Biochemist: A phenylalanine sits between an arginine and an aspartate on our target, a SnoaL-like domain-containing protein from Mycobacteriales.

The target reads: MQGWEIDVREQVRQTLSDYTAATDRFDLHALAGCFAPDGVLEFTGGVEPLKGPAAIEAGLGSAMARDPDPHRQAPTHVRHHVSSIRFGSVNRDRVEVSSYFAVHTDVGLDHWGRYRDVLVEGDGRWLFAHRRITVDAFAAASLMR

The starting minibinder, 65 residues long, reads: SEQDEIFEMAKRILRILKDLKKKAEEEGDEAGEIAINRLIAFILYFAGRFLSPEMIEELLEIMRN

In silico complex, binder last:
């Protein structure tokens, strides 16, 4: 593996970690900053995809401000564990990568699923051009359904 | 105007929350960070119902750096 490819893979892993850290702190501004200007956040089977950092921050903020179940305890701890990171095509300006996530909250294993990602290079960072999130299942006791 | 009053109030609140968030981060207070981030999201959601796109962009800019 050539040195430029190692550098790209490590920078992509950094962005995956930055997104995770932001999500676990509910930091939607930092989360949106992981996306390219025309980057798309998509949930499989969900609402319309969100395009661009401003729309991503506002759209997730709107969803978070709503309380679909006021009787459910909000989590005090969220930990996304990202694993089985599998690189597809890796180019100097574009990367495809997939991974699993498992989310632990106050109830233990809360929900899990898959990321399917495209990243592009911009201004010395690798940013999501597209992140597709598929939630495969929720535990019965989930706090985040 | 009422829109201008909401905008100025939102700016003041977000600046305070930004400072409190920085302090929570420095102290390792994760629960505080989460609570503050939820308040920021609520302010942007509520204010966004009344403000122009240009005003929303200014609020988002306050949260940068």
């Amino acid at each position: 593996m050539q040195g430029w490819e190692i550098d790209v893979r490590e920078q992509v892993r950094q962005t995956l970690s930055d997104y995770t850290a932001a999500t676990d702190r509910f930091d939607l501004h930092a989360l949106a900053g992981c996306f390219a200007p025309d980057g798309v956040l998509e949930f499989t089977g969900g609402v319309e995809p969100l395009k661009g950092p401003a729309a991503i921050e506002a759209g997730l903020g709107s969803a978070m401000a709503r309380d679909p179940d006021p009787h459910r305890q909000a989590p005090t701890h969220v930990r996304h564990h990202v694993s089985s990171i599998r690189f597809g095509s890796v180019n100097r300006d574009r990367v495809e990568v997939s991974s699993y996530f498992a989310v632990h909250t106050d109830v233990g294993l809360d929900h899990w699923g898959r990321y399917r990602d495209v990243l592009v290079e911009g201004d010395g960072r690798w940013l999501f051009a597209h992140r597709r999130i598929t939630v495969d299942a929720f535990a019965a006791a989930s706090l985040m359904r | 105007s009422e829109q201008d009053e909401i905008f100025e109030m939102a700016k003041r609140i977000l600046r305070i929350l930004k400072d409190l968030k920085k302090k929570a981060e420095e102290e390792g207070d994760e629960a505080g960070e989460i609570a503050i981030n939820r308040l920021i999201a609520f302010i942007l959601y509520f204010a966004g119902r009344f403000l122009s796109p240009e005003m929303i962009e200014e609020l988002l800019e306050i949260m940068r750096n």

Structural biologist: Every structure and binding change here is computed, reflecting a model's assessment of each interface rather than a measurement.

Biochemist: The first mutant carries E33Q, N37L and Y45Q in the binder's second helix.

Structural biologist: The starting binder cannot be placed reliably, so their contacts are unknown. The mutant ranks lower and is equally hard to place, leaving no structural explanation.

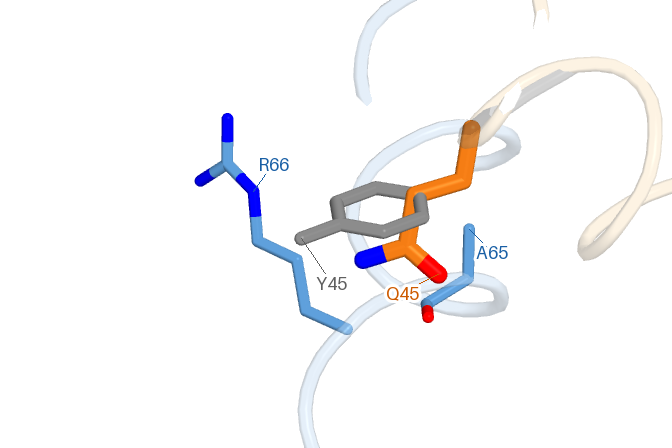
Y45Q near target A65 and R66, with the old binder overlaid on the new pose (old side chain gray, new orange, target blue). Here and below, any dashes link polar atoms that lie close in one sampled model; some don't hold up in repeat predictions, and the text doesn't count them.

Biochemist: What about I36V, R38K and A41I, in the same helix?

Structural biologist: Again, the old contacts are unknown. The modelled interaction gets much stronger, and this becomes the working design. K38 lies against target F26 and hydrogen-bonds to the P75 backbone, while I41 meets target L28, G61 and M64. V36 makes no consistent contact. Isoleucine plausibly fills hydrophobic space that alanine cannot, though the three substitutions share the credit.

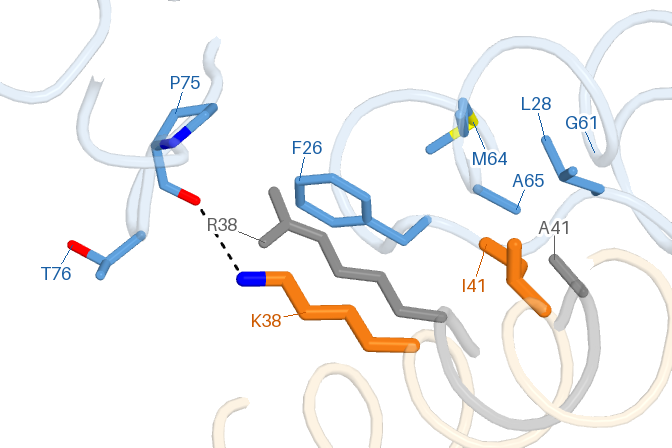
R38K and A41I amid target F26, L28, G61, M64 and P75.

Biochemist: And K38A, I41A and M63F?

Structural biologist: K38 and I41 make those contacts, and M63, in helix three, grazes target H29. This mutant ranks far lower, with no dependable pose. Two alanines probably remove too much packing, but M63F could contribute.

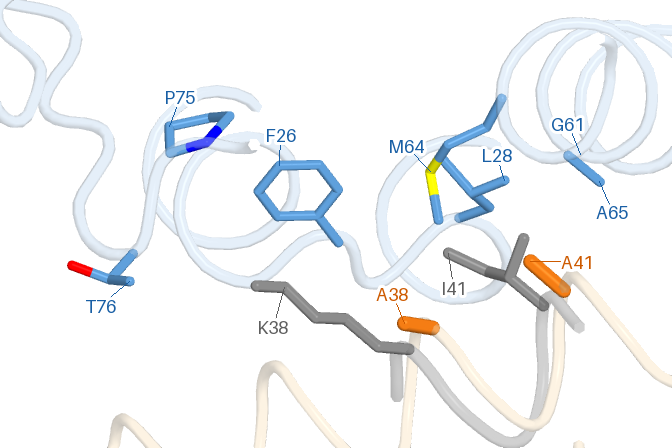
I41A and K38A near target F26, L28 and M64.

Biochemist: E33K with I34R?

Structural biologist: E33 forms a salt bridge with target R25, close to D27; I34 rests against target R25 and F26. The pair is predicted to weaken binding greatly, and the placement becomes uncertain. Two new positive charges may be repelled by R25.

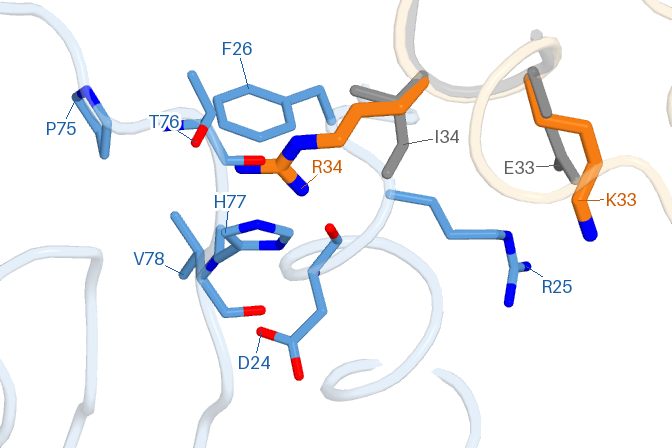
I34R and E33K near target R25 and F26, overlaid on the earlier pose.

Biochemist: Farther along that helix, L44D and Y45Q?

Structural biologist: L44 brushes target E57, and Y45 covers target E57, A58, G61 and S62. The ranking is essentially unchanged, so the working design stays. D44 puts acid beside acid, and Q45 keeps only G61 and S62. New contacts from binder L60 and M63 may compensate.

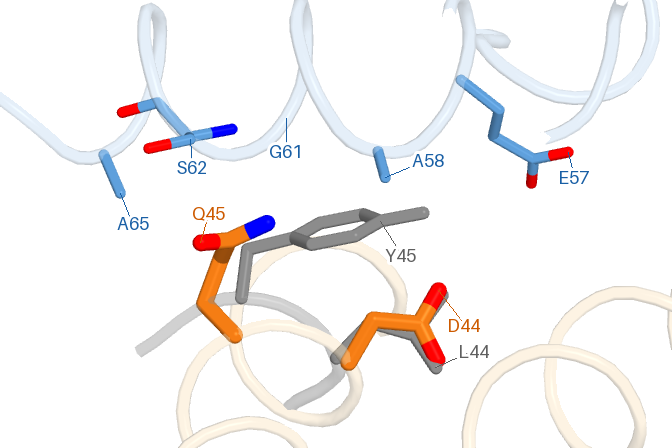
Y45Q and L44D beside target E57, A58, G61 and S62.

Biochemist: L44Y alone?

Structural biologist: Replacing that lightly engaged leucine is predicted to strengthen binding, and Y44 joins the working design. It lies against target E57 and A58 and hydrogen-bonds to E57. Binder Y45 gives up those two residues, while L60 gains target A54 and E57. Tyrosine likely suits this spot by offering both a broad ring and a hydroxyl for the carboxylate.

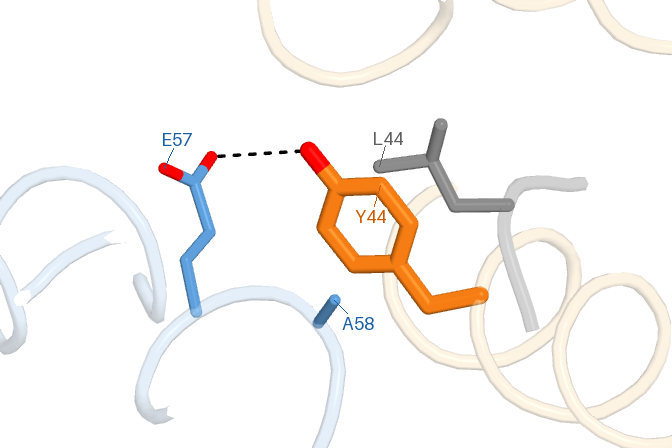
L44Y beside target E57 and A58.

Biochemist: How do E33Q, N37G and Y44R fare?

Structural biologist: E33 pairs with target R25, and Y44 with E57. N37 hydrogen-bonds to the target's R25 backbone and touches F26 and D27. The modelled interaction gets far weaker, without a trustworthy pose. Several polar contacts are disturbed together, and glycine may also loosen the helix.

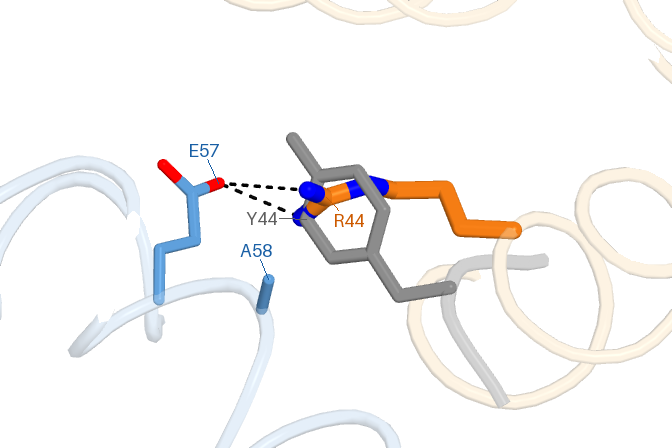
Y44R near target E57 and A58.

Biochemist: K21Q, K38L and I41A?

Structural biologist: K21, in helix one, makes a salt bridge to target D27. K38 touches target F26, and I41 now meets F26 and L28. This mutant ranks lower. Q21 loses the bridge, L38 retains F26, and A41 only skims target L28, G61 and M64. Thinner packing and the lost charge pair could both matter.

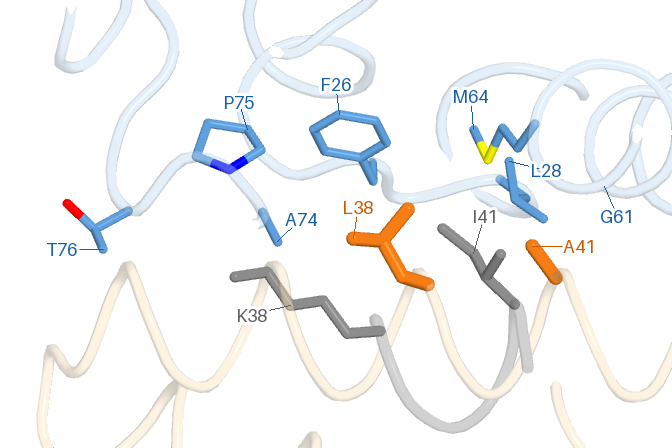
I41A and K38L near target F26, L28, G61 and M64.

Biochemist: I43T?

Structural biologist: I43 has no regular contact with the target. Predicted binding weakens sharply. Threonine makes none either, so contacts don't explain this; perhaps isoleucine supports the binder's own fold.

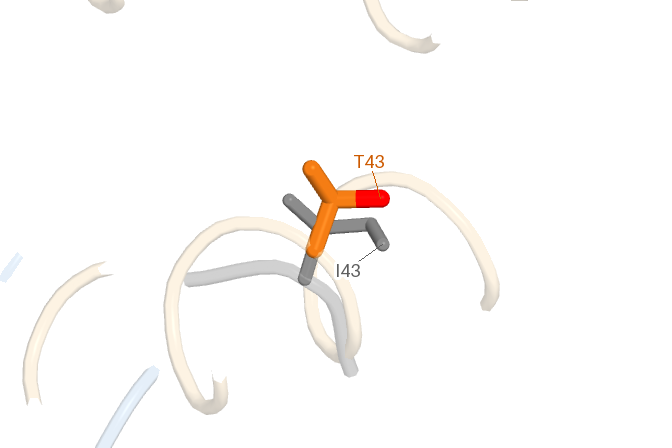
I43T, with no target residue close enough to draw.

Biochemist: What do E33Y and I41Y do?

Structural biologist: They replace the partner of target R25 and the isoleucine against target F26 and L28. The mutant ranks much lower, and the pose shifts. Y33 hydrogen-bonds to target D27 and Y41 reaches target F26, M64 and P75, but Y44 loses its bond to E57. The rings may be too bulky for the earlier arrangement.

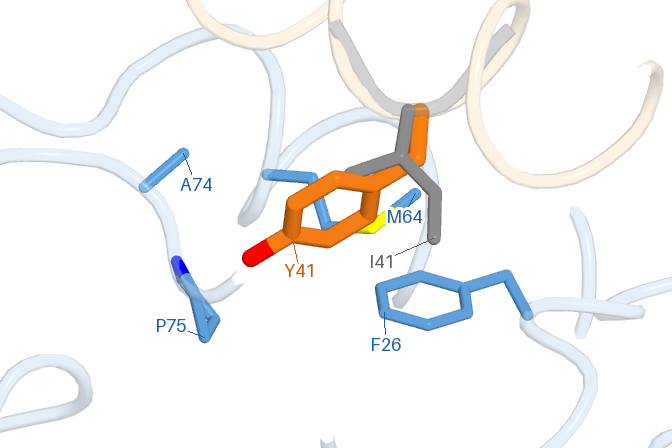
I41Y near target F26, M64, A74 and P75, with the old binder overlaid on the new pose.

Biochemist: K38E by itself?

Structural biologist: K38 leans on target F26. Reversing its charge is predicted to weaken binding severely, and no convincing pose remains. A shorter, acidic side chain probably fits poorly beside that aromatic ring and the nearby backbone carbonyls.

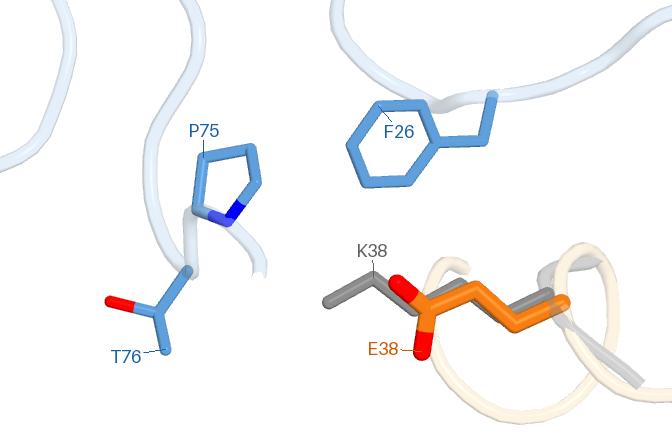
K38E near target F26, P75 and T76.

Biochemist: K21L and R64W?

Structural biologist: K21 pairs with target D27, while R64, in helix three, just reaches target H29 and A54. The modelled interaction holds about level, and neither substitution is kept. W64 contacts and hydrogen-bonds to target H29 and E57, while L21 loses the salt bridge. These effects may cancel, or both may be small.

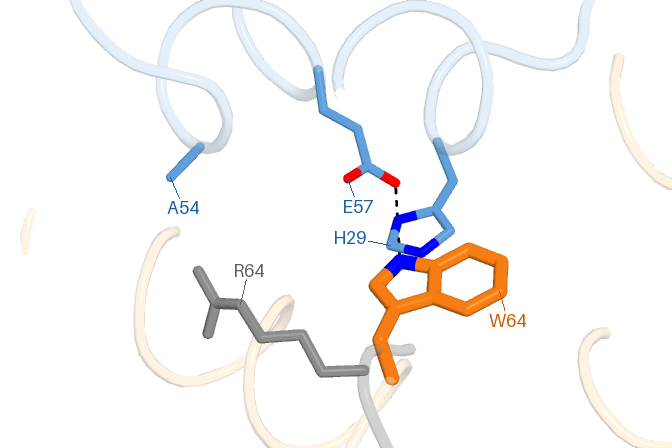
R64W beside target H29, A54 and E57.

Biochemist: L60M, also in helix three?

Structural biologist: L60 sits against target A54, E57 and A58. The mutant ranks far lower. Methionine touches the same residues, so the contacts offer no explanation, though leucine's branched shape may fit better.

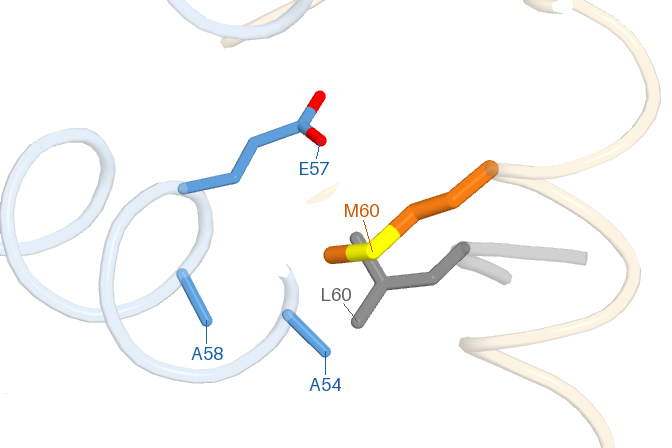
L60M against target A54, E57 and A58.

Biochemist: K21Q with F42E?

Structural biologist: K21 bridges to target D27; F42 has no stable target partner. The modelled interaction gets much weaker. Neither new residue engages the target consistently. Since other mutants lose that bridge at less cost, I suspect glutamate at 42 disturbs the binder's hydrophobic packing.

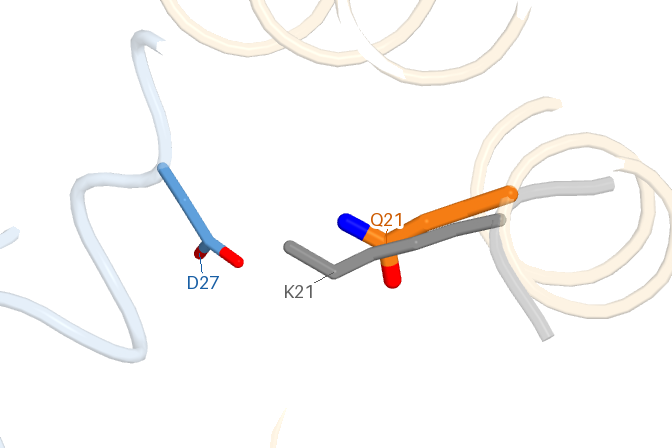
K21Q near target D27.

Biochemist: K38I and I56E?

Structural biologist: K38 contacts target F26, and I56, in helix three, lightly meets target A58. Together they are predicted to weaken binding substantially. I38 still touches F26, but binder I41 loses it, and E56 makes no lasting contact. Either altered packing or the new charge could be responsible.

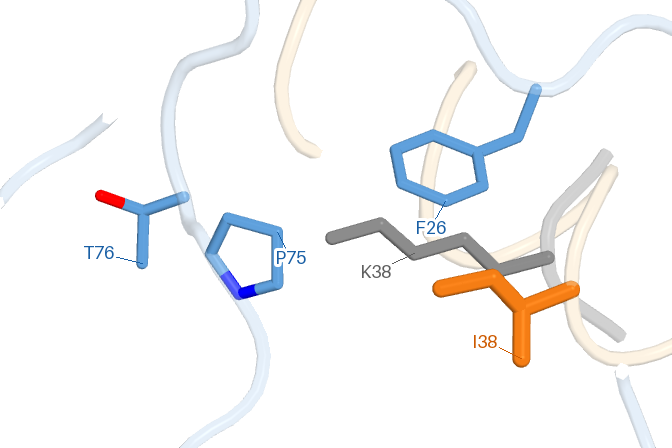
K38I near target F26, P75 and T76.

Biochemist: I34E alone?

Structural biologist: I34 lies across target R25 and F26. This mutant ranks lower. Glutamate still touches R25 but loses F26, suggesting that covering the ring matters more here than placing an acid near the arginine.

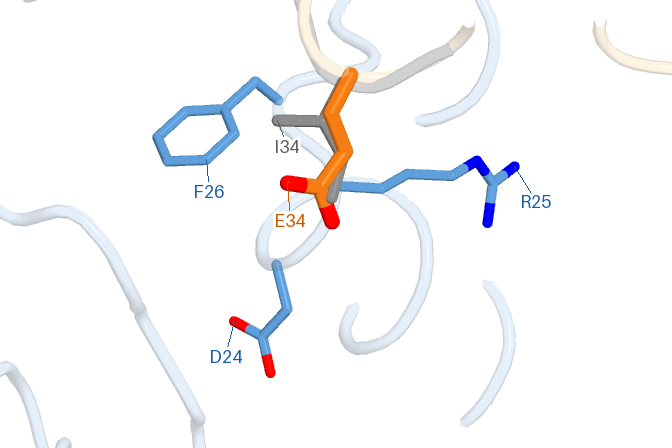
I34E near target D24, R25 and F26.

Biochemist: G48S and R64Y?

Structural biologist: G48, in helix two, has no settled contact, and R64 only grazes target H29 and A54. The modelled interaction gets stronger, so both enter the working design. Y64 nestles against target H29, P53 and A54 and hydrogen-bonds to E57; S48 brushes target S62. Tyrosine may again be combining packing with a polar contact, but serine could also steady the helix, and neither is tested alone.

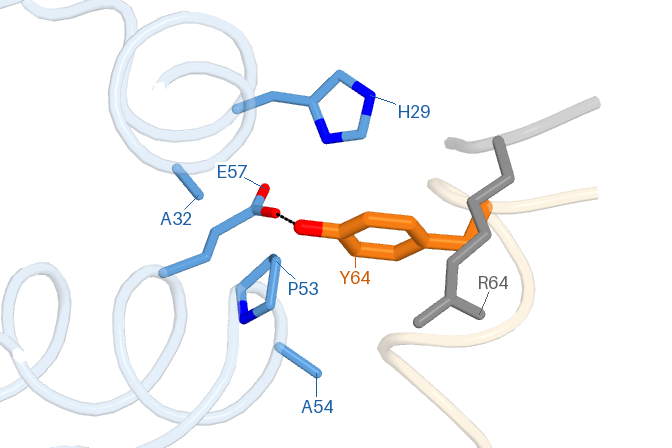
R64Y among target H29, A32, P53, A54 and E57.

Biochemist: Which design is best overall?

Structural biologist: That one, carrying I36V, R38K, A41I, L44Y, G48S and R64Y. It ranks far above the start, with a confidently predicted interface.

Its sequence is: SEQDEIFEMAKRILRILKDLKKKAEEEGDEAGEIAVNKLIIFIYYFASRFLSPEMIEELLEIMYN

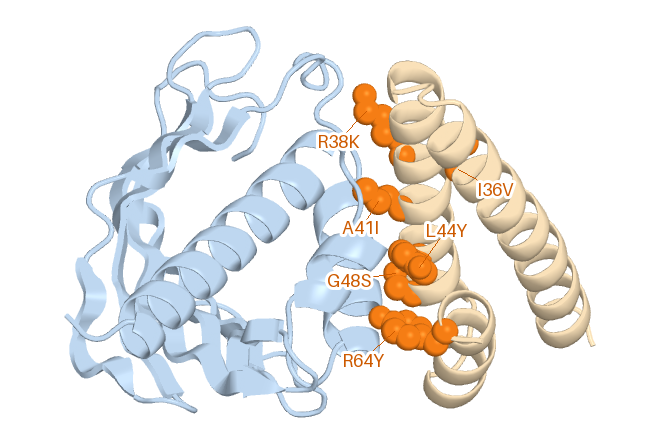
The final complex, target pale blue and binder pale orange, with side chains that differ from the start as orange spheres.

Biochemist: So what does this target want from a binder?

Structural biologist: The predictions favor covering target F26 with binder I34, N37, the long side chain of K38, and a medium-sized hydrophobe, I41, which also reaches target L28, G61 and M64. They favor tyrosine at 44, and possibly 64, hydrogen-bonding to target E57, with leucine at 60 against target A54 and A58. Salt bridges border this surface, from binder E33, K21 and R49 to target R25, D27 and D67 respectively, although their individual worth is untested.

The predictions argue against acids at 34 or 38, methionine at 60 and threonine at 43. Less certainly, because those substitutions come in combinations, they disfavor alanine or tyrosine at 41, positive charges at 33 and 34, and acids at 42 or 56.